# Tuning a minibinder against a Metallosphaera beta-lactamase domain protein

Target, a beta-lactamase domain protein from Metallosphaera: MSIARIAKGVYMVAGKTYGYLANSYLIESEDTFYLVDTGGNEQPTELLRNVLEIAKEKTKSMNVILTSCLRDAAAGAKFLVDMINARIIIHERDSTGLRMGSCAKEEYPATSPFMVIREKKTRLGNLEIIRSSSPTQGSIILRNNDSLFVGASRLTPFDPKIKYIFGLYEYKRY

Starting design, a 75-residue minibinder: MKKITAELTLKSGEKAKIDVEIDYSKEPEDRMGYLVSQLYNQVYQEQGEEVQDKFFEKFPEIKKEFDEEQKKLFE

A model of the two together, with the target as the first chain:
């Protein structure tokens, strides 16, 4: 299977084409990488292989940003902590769900976040992070240039500067 | 606080009985997030997007409020 570069600095590393229930994206920004969500899989071995191919030695201790505590976003977080010492980042309002491994009536292996975001808006490097509060109270949206990473947030595109919306189940170019 | 009970018919033919509330004491963006989180908590996660879409089809005035709050995220 080939790794798809789907926009400048954006790779799809999990999704339906990899047999995963949900999409996961790798963002390359200023010589660092951010992994967005974990593919809805508790043991995302194929996702990790794709990340290793792209990020090589920068895979160890990679920042992993969860757009929510939903299973389809967070289920692989424990596996990545165990395998690569991943630094899990999630909004405070969803952090209990991650720590319990239980969110929206779904269960998955629990882990503790490395960092929690408490603000409604903040930045991580060049990534803008905005709490959408939907579908979970701690759901966030990431912005990198003309790309939005929306997780399961149901967002109507209206900003003409946004060219891509990358979701958990599909992505769309505008 | 406004309480809404509805029955939604999913693509599968399954009927989902939804009992949710809109909490007007919350900030507008949190109010809509709380509403949607209740929908997700009453179904399986894979049904969440469909249930949200069906709910908004049945209550278009609530969809309008949700869409208005979503636009404010980027202001």
């Amino acid at each position: 299977m080939s790794i798809a570069r789907i926009a400048k600095g954006v790779y799809m590393v999990a999704g339906k084409t990899y047999g995963y229930l949900a999409n996961s994206y790798l963002i390359e920004s200023e010589d660092t990488f951010y992994l967005v969500d974990t593919g809805g899989n508790e043991q995302p071995t194929e996702l990790l292989r794709n990340v290793l191919e792209i990020a090589k030695e920068k895979t160890k201790s990679m920042n992993v940003i969860l757009t929510s505590c939903l299973r389809d976003a967070a289920a692989g977080a424990k596996f990545l902590v165990d395998m690569i010492n991943a630094r899990i980042i999630i909004h405070e309002r969803d952090s209990t769900g991650l720590r319990m491994g239980s969110c929206a009536k779904e269960e998955y292996p629990a882990t503790s976040p490395f960092m929690v975001i408490r603000e409604k808006k903040t930045r991580l490097g060049n990534l803008e992070i905005i709490r959408s509060s939907s579908p979970t109270q701690g759901s966030i949206i990431l912005r990198n240039n003309d790309s939005l990473f929306v997780g399961a947030s149901r967002l109507t595109p209206f900003d003409p500067k946004i060219k891509y919306i990358f979701g958990l189940y599909e992505y769309k170019r505008y | 606080m406004k309480k809404i009970t509805a029955e939604l018919t999913l693509k599968s033919g399954e009927k989902a009985k939804i009992d949710v509330e809109i909490d007007y004491s919350k900030e507008p963006e949190d109010r809509m997030g709380y509403l949607v989180s209740q929908l997700y908590n009453q179904v399986y996660q894979e049904q969440g997007e469909e249930v949200q879409d069906k709910f908004f089809e049945k209550f278009p005035e609530i969809k309008k409020e949700f869409d208005e709050e979503q636009k404010k995220l980027f202001e």

The target site combines charged residues, including R71, R93, K105, E106, R131 and R154, with a loop running from S132 to Q137 and a hydrophobic patch around I130, L155 and F158. The binder meets it with three helices. Nothing here is measured: every structure and outcome is a computed prediction.

In each round, substitutions are made in the parent sequence, meaning the best design so far, and the variant is compared with it. Substituted positions always belong to the binder.

## 1. F66→Y and Q70→M

In helix 3, F66 rests against target S134 and Q70 against target L155. What happens when one gains a hydroxyl and the other loses its amide?

Result: The design ranks far better and becomes the parent sequence. Y66 lies against target R154 and hydrogen-bonds to its backbone, M70 contacts target S132 and L155, and binder F74 now reaches target I141. Tyrosine probably adds a polar anchor while methionine suits the hydrophobic patch, though their shares cannot be separated.

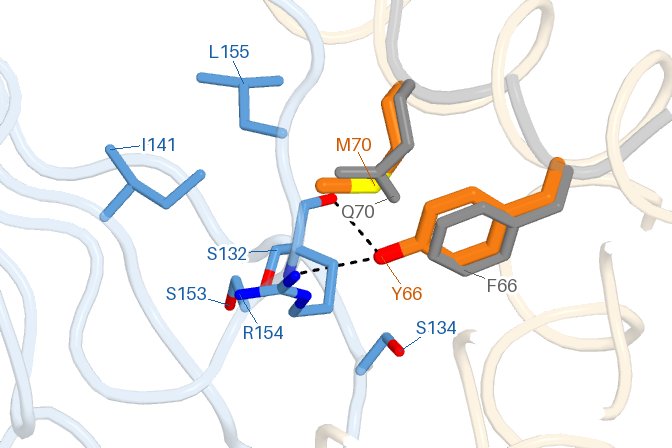
Q70→M and F66→Y beside target S132, S134, R154 and L155, with old side chains gray, new ones orange and target residues blue. These views use one predicted model apiece and draw its polar contacts as dashes; only those that persist from model to model count as bonds in the text.

## 2. Y34→E and M70→I

Y34 in helix 1 only grazes target Q137, while M70 touches target S132 and L155. How do an acid and a branched hydrophobic residue fare in their places?

Result: The variant ranks far worse, and the model cannot place it reliably. Isoleucine may lack methionine's reach, or losing Y34 may unsettle the binder's fold.

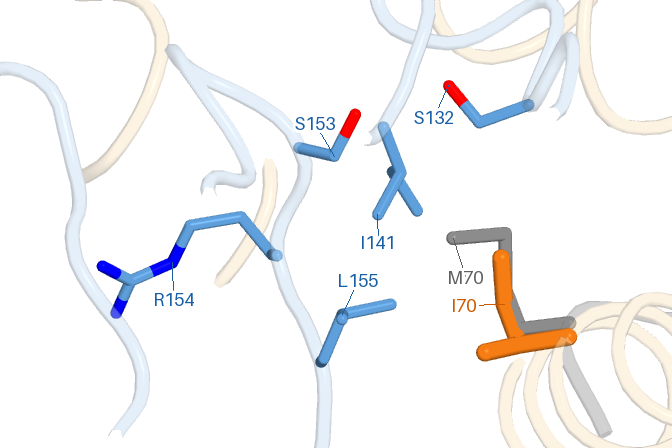
M70→I near target S132, I141 and L155.

## 3. Y44→Q and M70→N

Y44, in the loop after helix 1, brushes target E106, and M70 still sits against target S132 and L155. What do two amides do here?

Result: The modelled interface deteriorates sharply. Q44 remains marginal. N70 hydrogen-bonds to the backbone of target R154 but gives up methionine's packing, and binder Y66 no longer lies against R154. The new bond apparently does not repay the lost nonpolar contact.

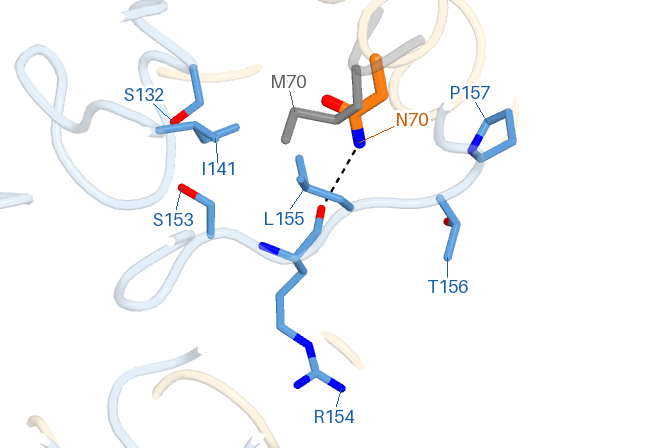
M70→N near target S132, R154 and L155.

## 4. N41→M and Q45→F

N41 in helix 1 makes a backbone hydrogen bond with target K105. Q45 in helix 2 nestles among target L70, R71, D72 and E106, bonding to the backbones of R71 and D72. How does the site respond to hydrophobic replacements?

Result: This pair ranks far worse, with no trustworthy placement. Phenylalanine cannot reproduce glutamine's side-chain hydrogen bonds, a plausible cause, although M41 may contribute.

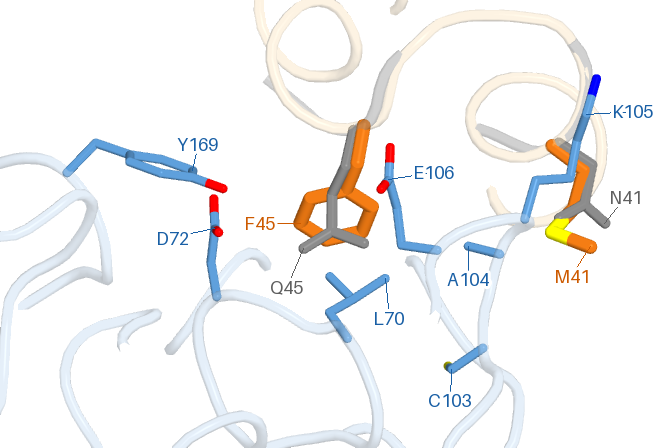
Q45→F and N41→M, overlaid on the parent's pose, near target L70, D72, K105 and E106.

## 5. S37→M and Y66→W

S37 in helix 1 skims target P135, and Y66 lies against target R154, bonding to its backbone. What comes of enlarging both?

Result: The design ranks far worse. M37 forms a backbone hydrogen bond with P135, but W66 contacts target S134 instead of R154. Binder E29 shifts toward target S133, binder D30 loses its salt bridge to target R131, and binder M70 leaves target S132. The extra bulk seems to disturb how both helices sit.

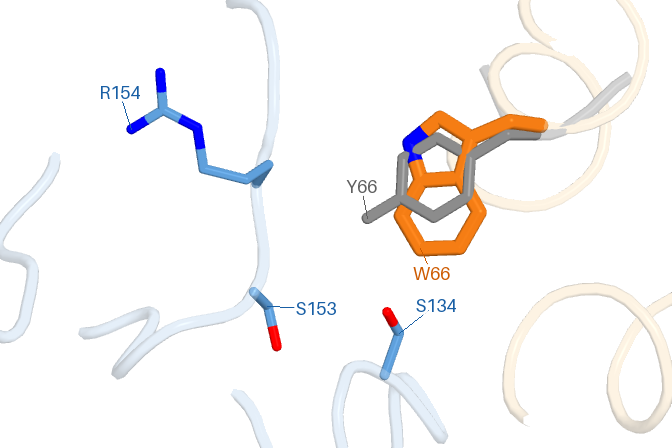
Y66→W beside target S134, S153 and R154.

## 6. Y40→W and Y44→D

Y40 in helix 1 leans on target P135, while Y44 has only slight contact with target E106. What is the effect of a larger ring and a small acid?

Result: The modelled interface improves, and both substitutions enter the parent sequence. W40 spans target L70, P135 and A152, so broader nonpolar coverage is the likely benefit. That comes despite D44 sitting near the like-charged E106 and binder N41 losing its bond to target K105.

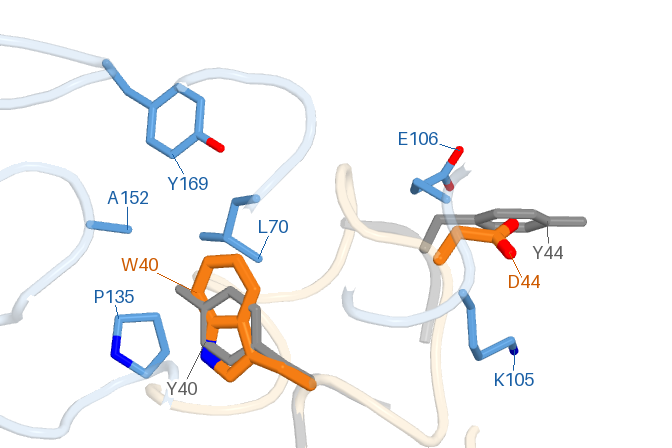
Y40→W and Y44→D among target L70, K105, E106, P135 and A152.

## 7. G33→A and N41→Y

In helix 1, G33 passes lightly over target S133, S134, P135 and Q137, and N41 now just brushes target A104 and K105. How does added bulk affect these loose contacts?

Result: The variant ranks far worse. A33 meets target S133 and Y41 meets A104, but binder D30 loses its salt bridges to target R93 and R131. The larger residues may push helix 1 out of position.

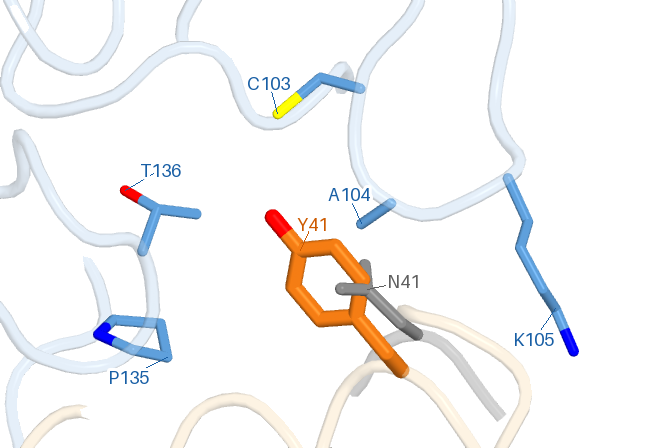
N41→Y near target A104, K105 and P135.

## 8. I18→V and G48→A

Neither I18 in strand 2 nor G48 in helix 2 keeps any consistent contact with the target. What follows from moving each by a methyl group?

Result: The design ranks better and is the new parent sequence. Neither new residue engages the target. Binder Q45 gains packing against target D72 but loses its bond to target R71, and binder E49 loses packing against target R154. These contacts do not explain the gain; alanine may simply steady the helix.

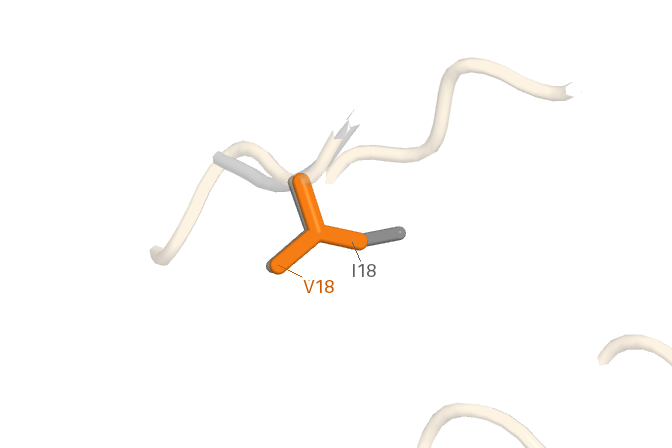
I18→V, with no target residue close enough to be drawn.

## 9. D30→Y and Y34→F

D30 in helix 1 forms salt bridges with target R93 and R131 and a hydrogen bond with target S133. Y34 grazes target Q137. How do tyrosine and phenylalanine compare?

Result: The modelled interface deteriorates greatly. Y30 settles against Q137 with a backbone hydrogen bond, F34 stays peripheral, and binder E46 loses its salt bridge to target R71. Leaving R93 and R131 without their acidic partner is the likeliest cost.

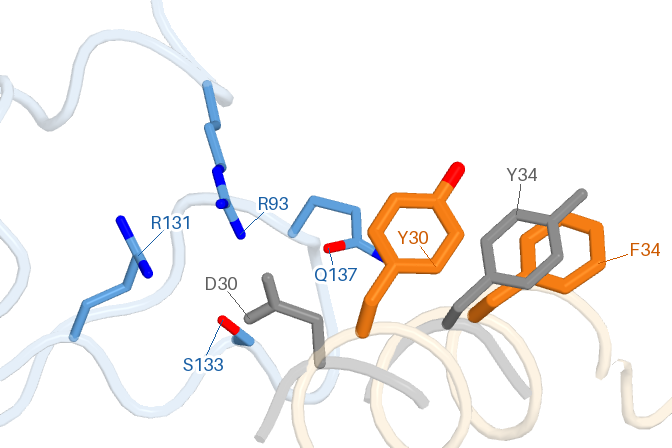
D30→Y and Y34→F near target R93, R131, S133 and Q137.

## 10. D30→Y and V43→G

The same substitution at D30, partner of target R93, R131 and S133, now accompanies one at V43, a loop residue that skims target K105. What does this combination do?

Result: It ranks far worse, and its position on the target is uncertain. The missing charge is a suspect again, though glycine could also loosen the loop.

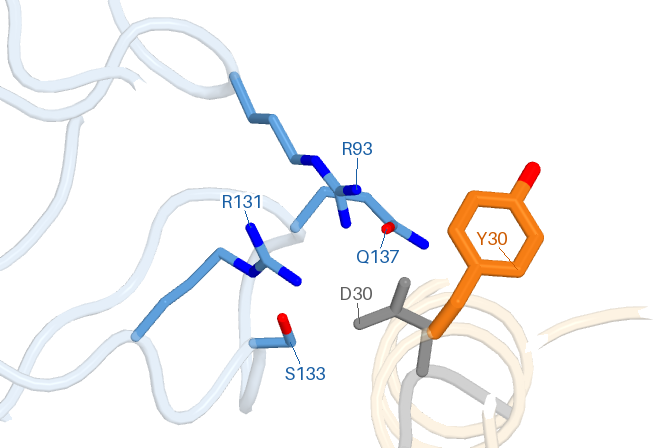
D30→Y near target R93, R131 and S133.

## 11. D30→F and L73→W

D30 pairs with target R93 and R131. In helix 3, L73 fits against target I130 and S132 and makes a backbone hydrogen bond with target K121. How are aromatic rings received at both positions?

Result: The variant ranks far worse, with no dependable binding geometry predicted. Phenylalanine cannot form salt bridges, and tryptophan may crowd the leucine's site.

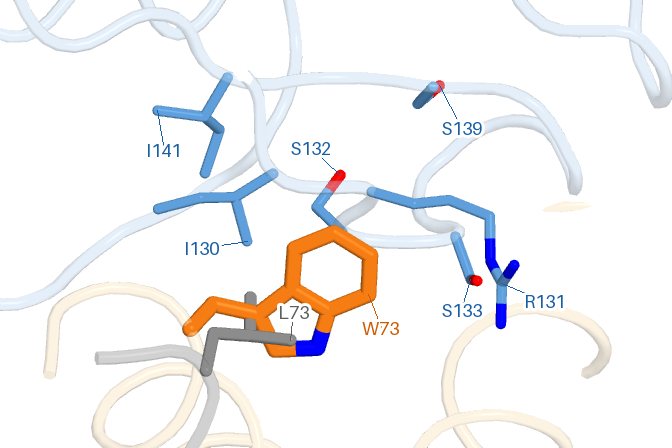
L73→W, overlaid on the parent's pose, near target I130, S132 and I141.

## 12. D30→T and M70→Q

D30 engages target R93, R131 and S133, while M70 rests on target L155. What happens with neutral polar residues at both, restoring the original glutamine at 70?

Result: The modelled interface deteriorates severely. T30 has no lasting contact. Q70 still touches L155 and bonds to the backbone of target R154, but binder Y66 loses its own bond there. Every replacement of D30 so far removes the charge and fares badly, suggesting it matters, although none is tested alone.

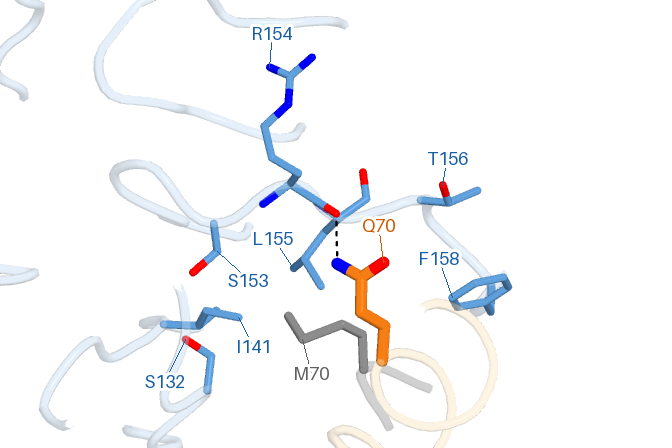
M70→Q near target S132, R154 and L155.

## 13. Q42→D and D67→L

Q42 in helix 1 brushes target K105, and D67 in helix 3 makes no regular target contact. What results from adding an acid at one and removing it at the other?

Result: The design ranks far worse. D42 remains only marginally in touch with K105, L67 stays clear of the target, and binder L73 loses contact with target I130. The contacts offer little explanation for so large a drop.

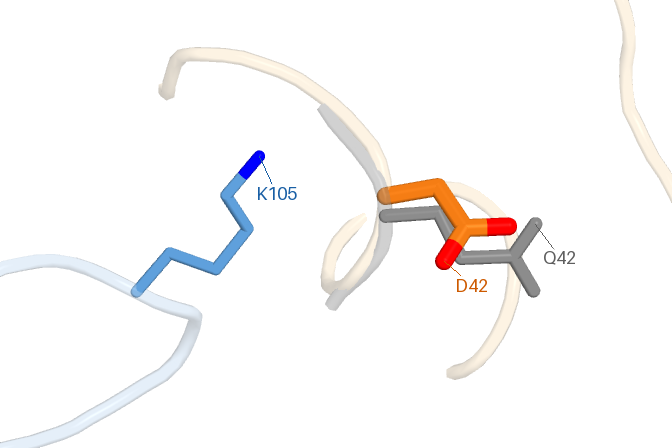
Q42→D beside target K105.

## 14. E49→Y and D67→F

E49 in helix 2 forms a salt bridge with target R154 and lies against target Y169, whereas D67 stands free of the target. How does a pair of aromatics compare with these acids?

Result: The variant ranks far worse. Y49 touches target A152, R154 and Y169 and bonds to the A152 backbone, while F67 also reaches R154. However, the salt bridge is gone, and binder Q45 loses its hold on target R71 and D72. The new packing apparently cannot replace those interactions.

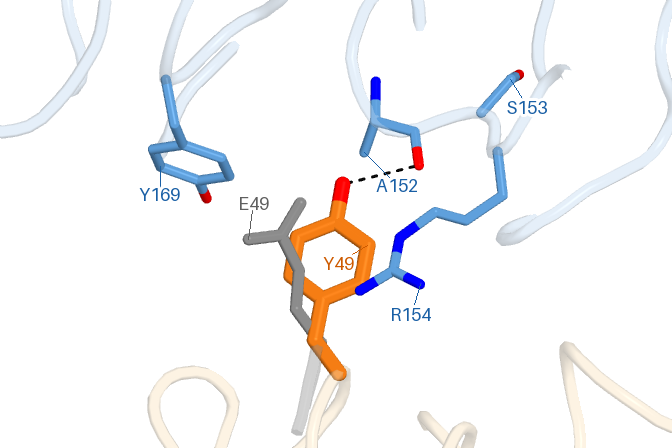
E49→Y among target A152, R154 and Y169.

## 15. E49→R and Y66→F

E49 pairs with target R154, while Y66 touches target S134 and R154 and bonds to the R154 backbone. What follows from reversing the charge and removing the hydroxyl?

Result: This design ranks worse. R49 keeps contact with target Y169 but puts a positive charge near R154, and F66 keeps the packing without the hydrogen bond. Binder Q45 and K71 also lose some packing. Either change around R154 could be responsible.

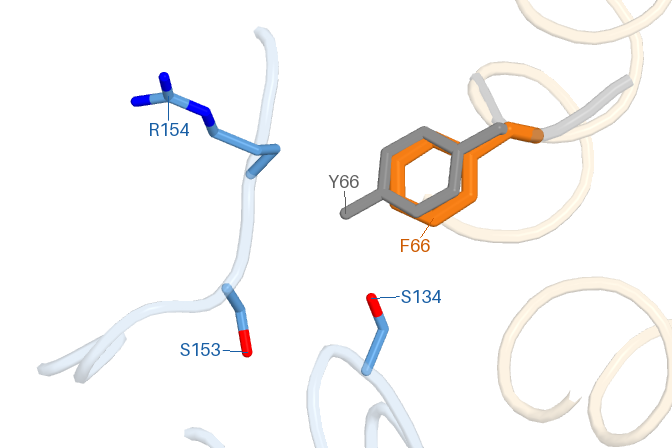
Y66→F beside target S134 and R154.

## 16. Q45→A and L73→K

Q45 sits among target L70, R71, D72 and E106, with hydrogen bonds to D72 and E106. L73 lies against target I130 and S132. How do a shortened side chain and a charged one fare?

Result: The pair ranks far worse, and the model finds no convincing arrangement. Alanine cannot supply glutamine's side-chain contacts, and lysine brings charge to a hydrophobic spot, so both are plausible causes.

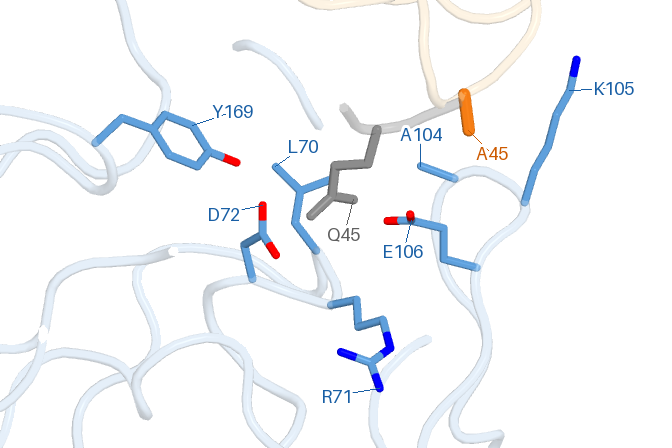
Q45→A near target L70, R71, D72 and E106.

## 17. K26→R and E46→H

K26, in a loop, grazes target Q137. E46 in helix 2 forms a salt bridge with target R71 but lies near the like-charged target E106. What do arginine and histidine change?

Result: The modelled interface deteriorates. R26 stays peripheral and H46 disengages. Binder D44 loses the salt bridge it makes with target K105 in the parent, and binder Q45 loses packing against target R71 and D72. The attraction to R71 may be worth more than relief from E106.

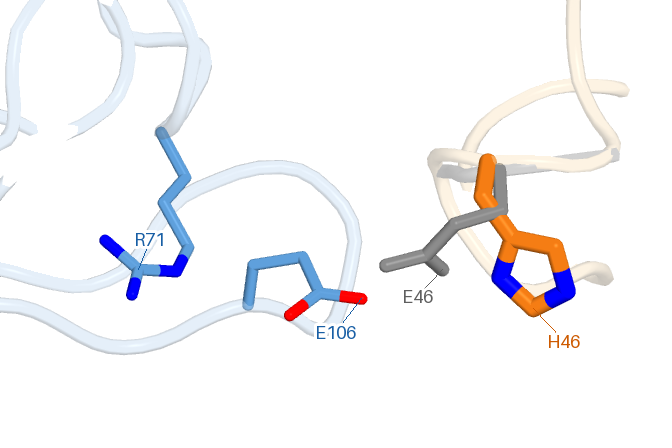
E46→H near target R71 and E106.

## What this target wants

The best design comes from round 8 and carries I18→V, Y40→W, Y44→D, G48→A, F66→Y and Q70→M. It ranks far better than the start, and its interface is predicted with confidence.

Final sequence: MKKITAELTLKSGEKAKVDVEIDYSKEPEDRMGYLVSQLWNQVDQEQAEEVQDKFFEKFPEIKKEYDEEMKKLFE

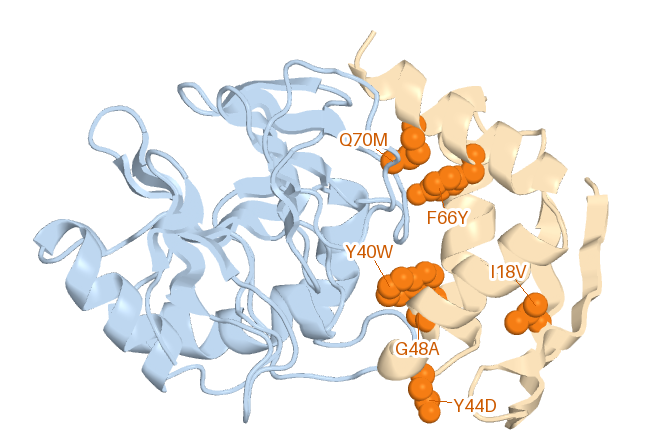
The whole final complex, with the target pale blue, the binder pale orange and side chains that differ from the start as orange spheres.

Because substitutions come in pairs, individual preferences are inferences. The predictions favor acids facing the target's basic residues: binder D30 at R93 and R131, E46 at R71, and E49 at R154. Binder E29, D44 and D53 add salt bridges to target K120, K105 and R154, respectively.

They also favor tryptophan at binder position 40, over target L70, P135 and A152, and a hydrogen-bonding glutamine at 45, beside target D72. Along helix 3, the preferred set is a tyrosine at 66 that bonds to the backbone of target R154, a flexible hydrophobic methionine at 70, and L73 and F74 against the target patch around I130 and L155.

The predictions disfavor removing the acids at binder positions 30, 46 and 49, replacing Q45, M70 or L73 with the residues tried, and adding bulk at 33, 37, 41 or 66. Extra contacts tend not to help when they come at the expense of established salt bridges and hydrogen bonds.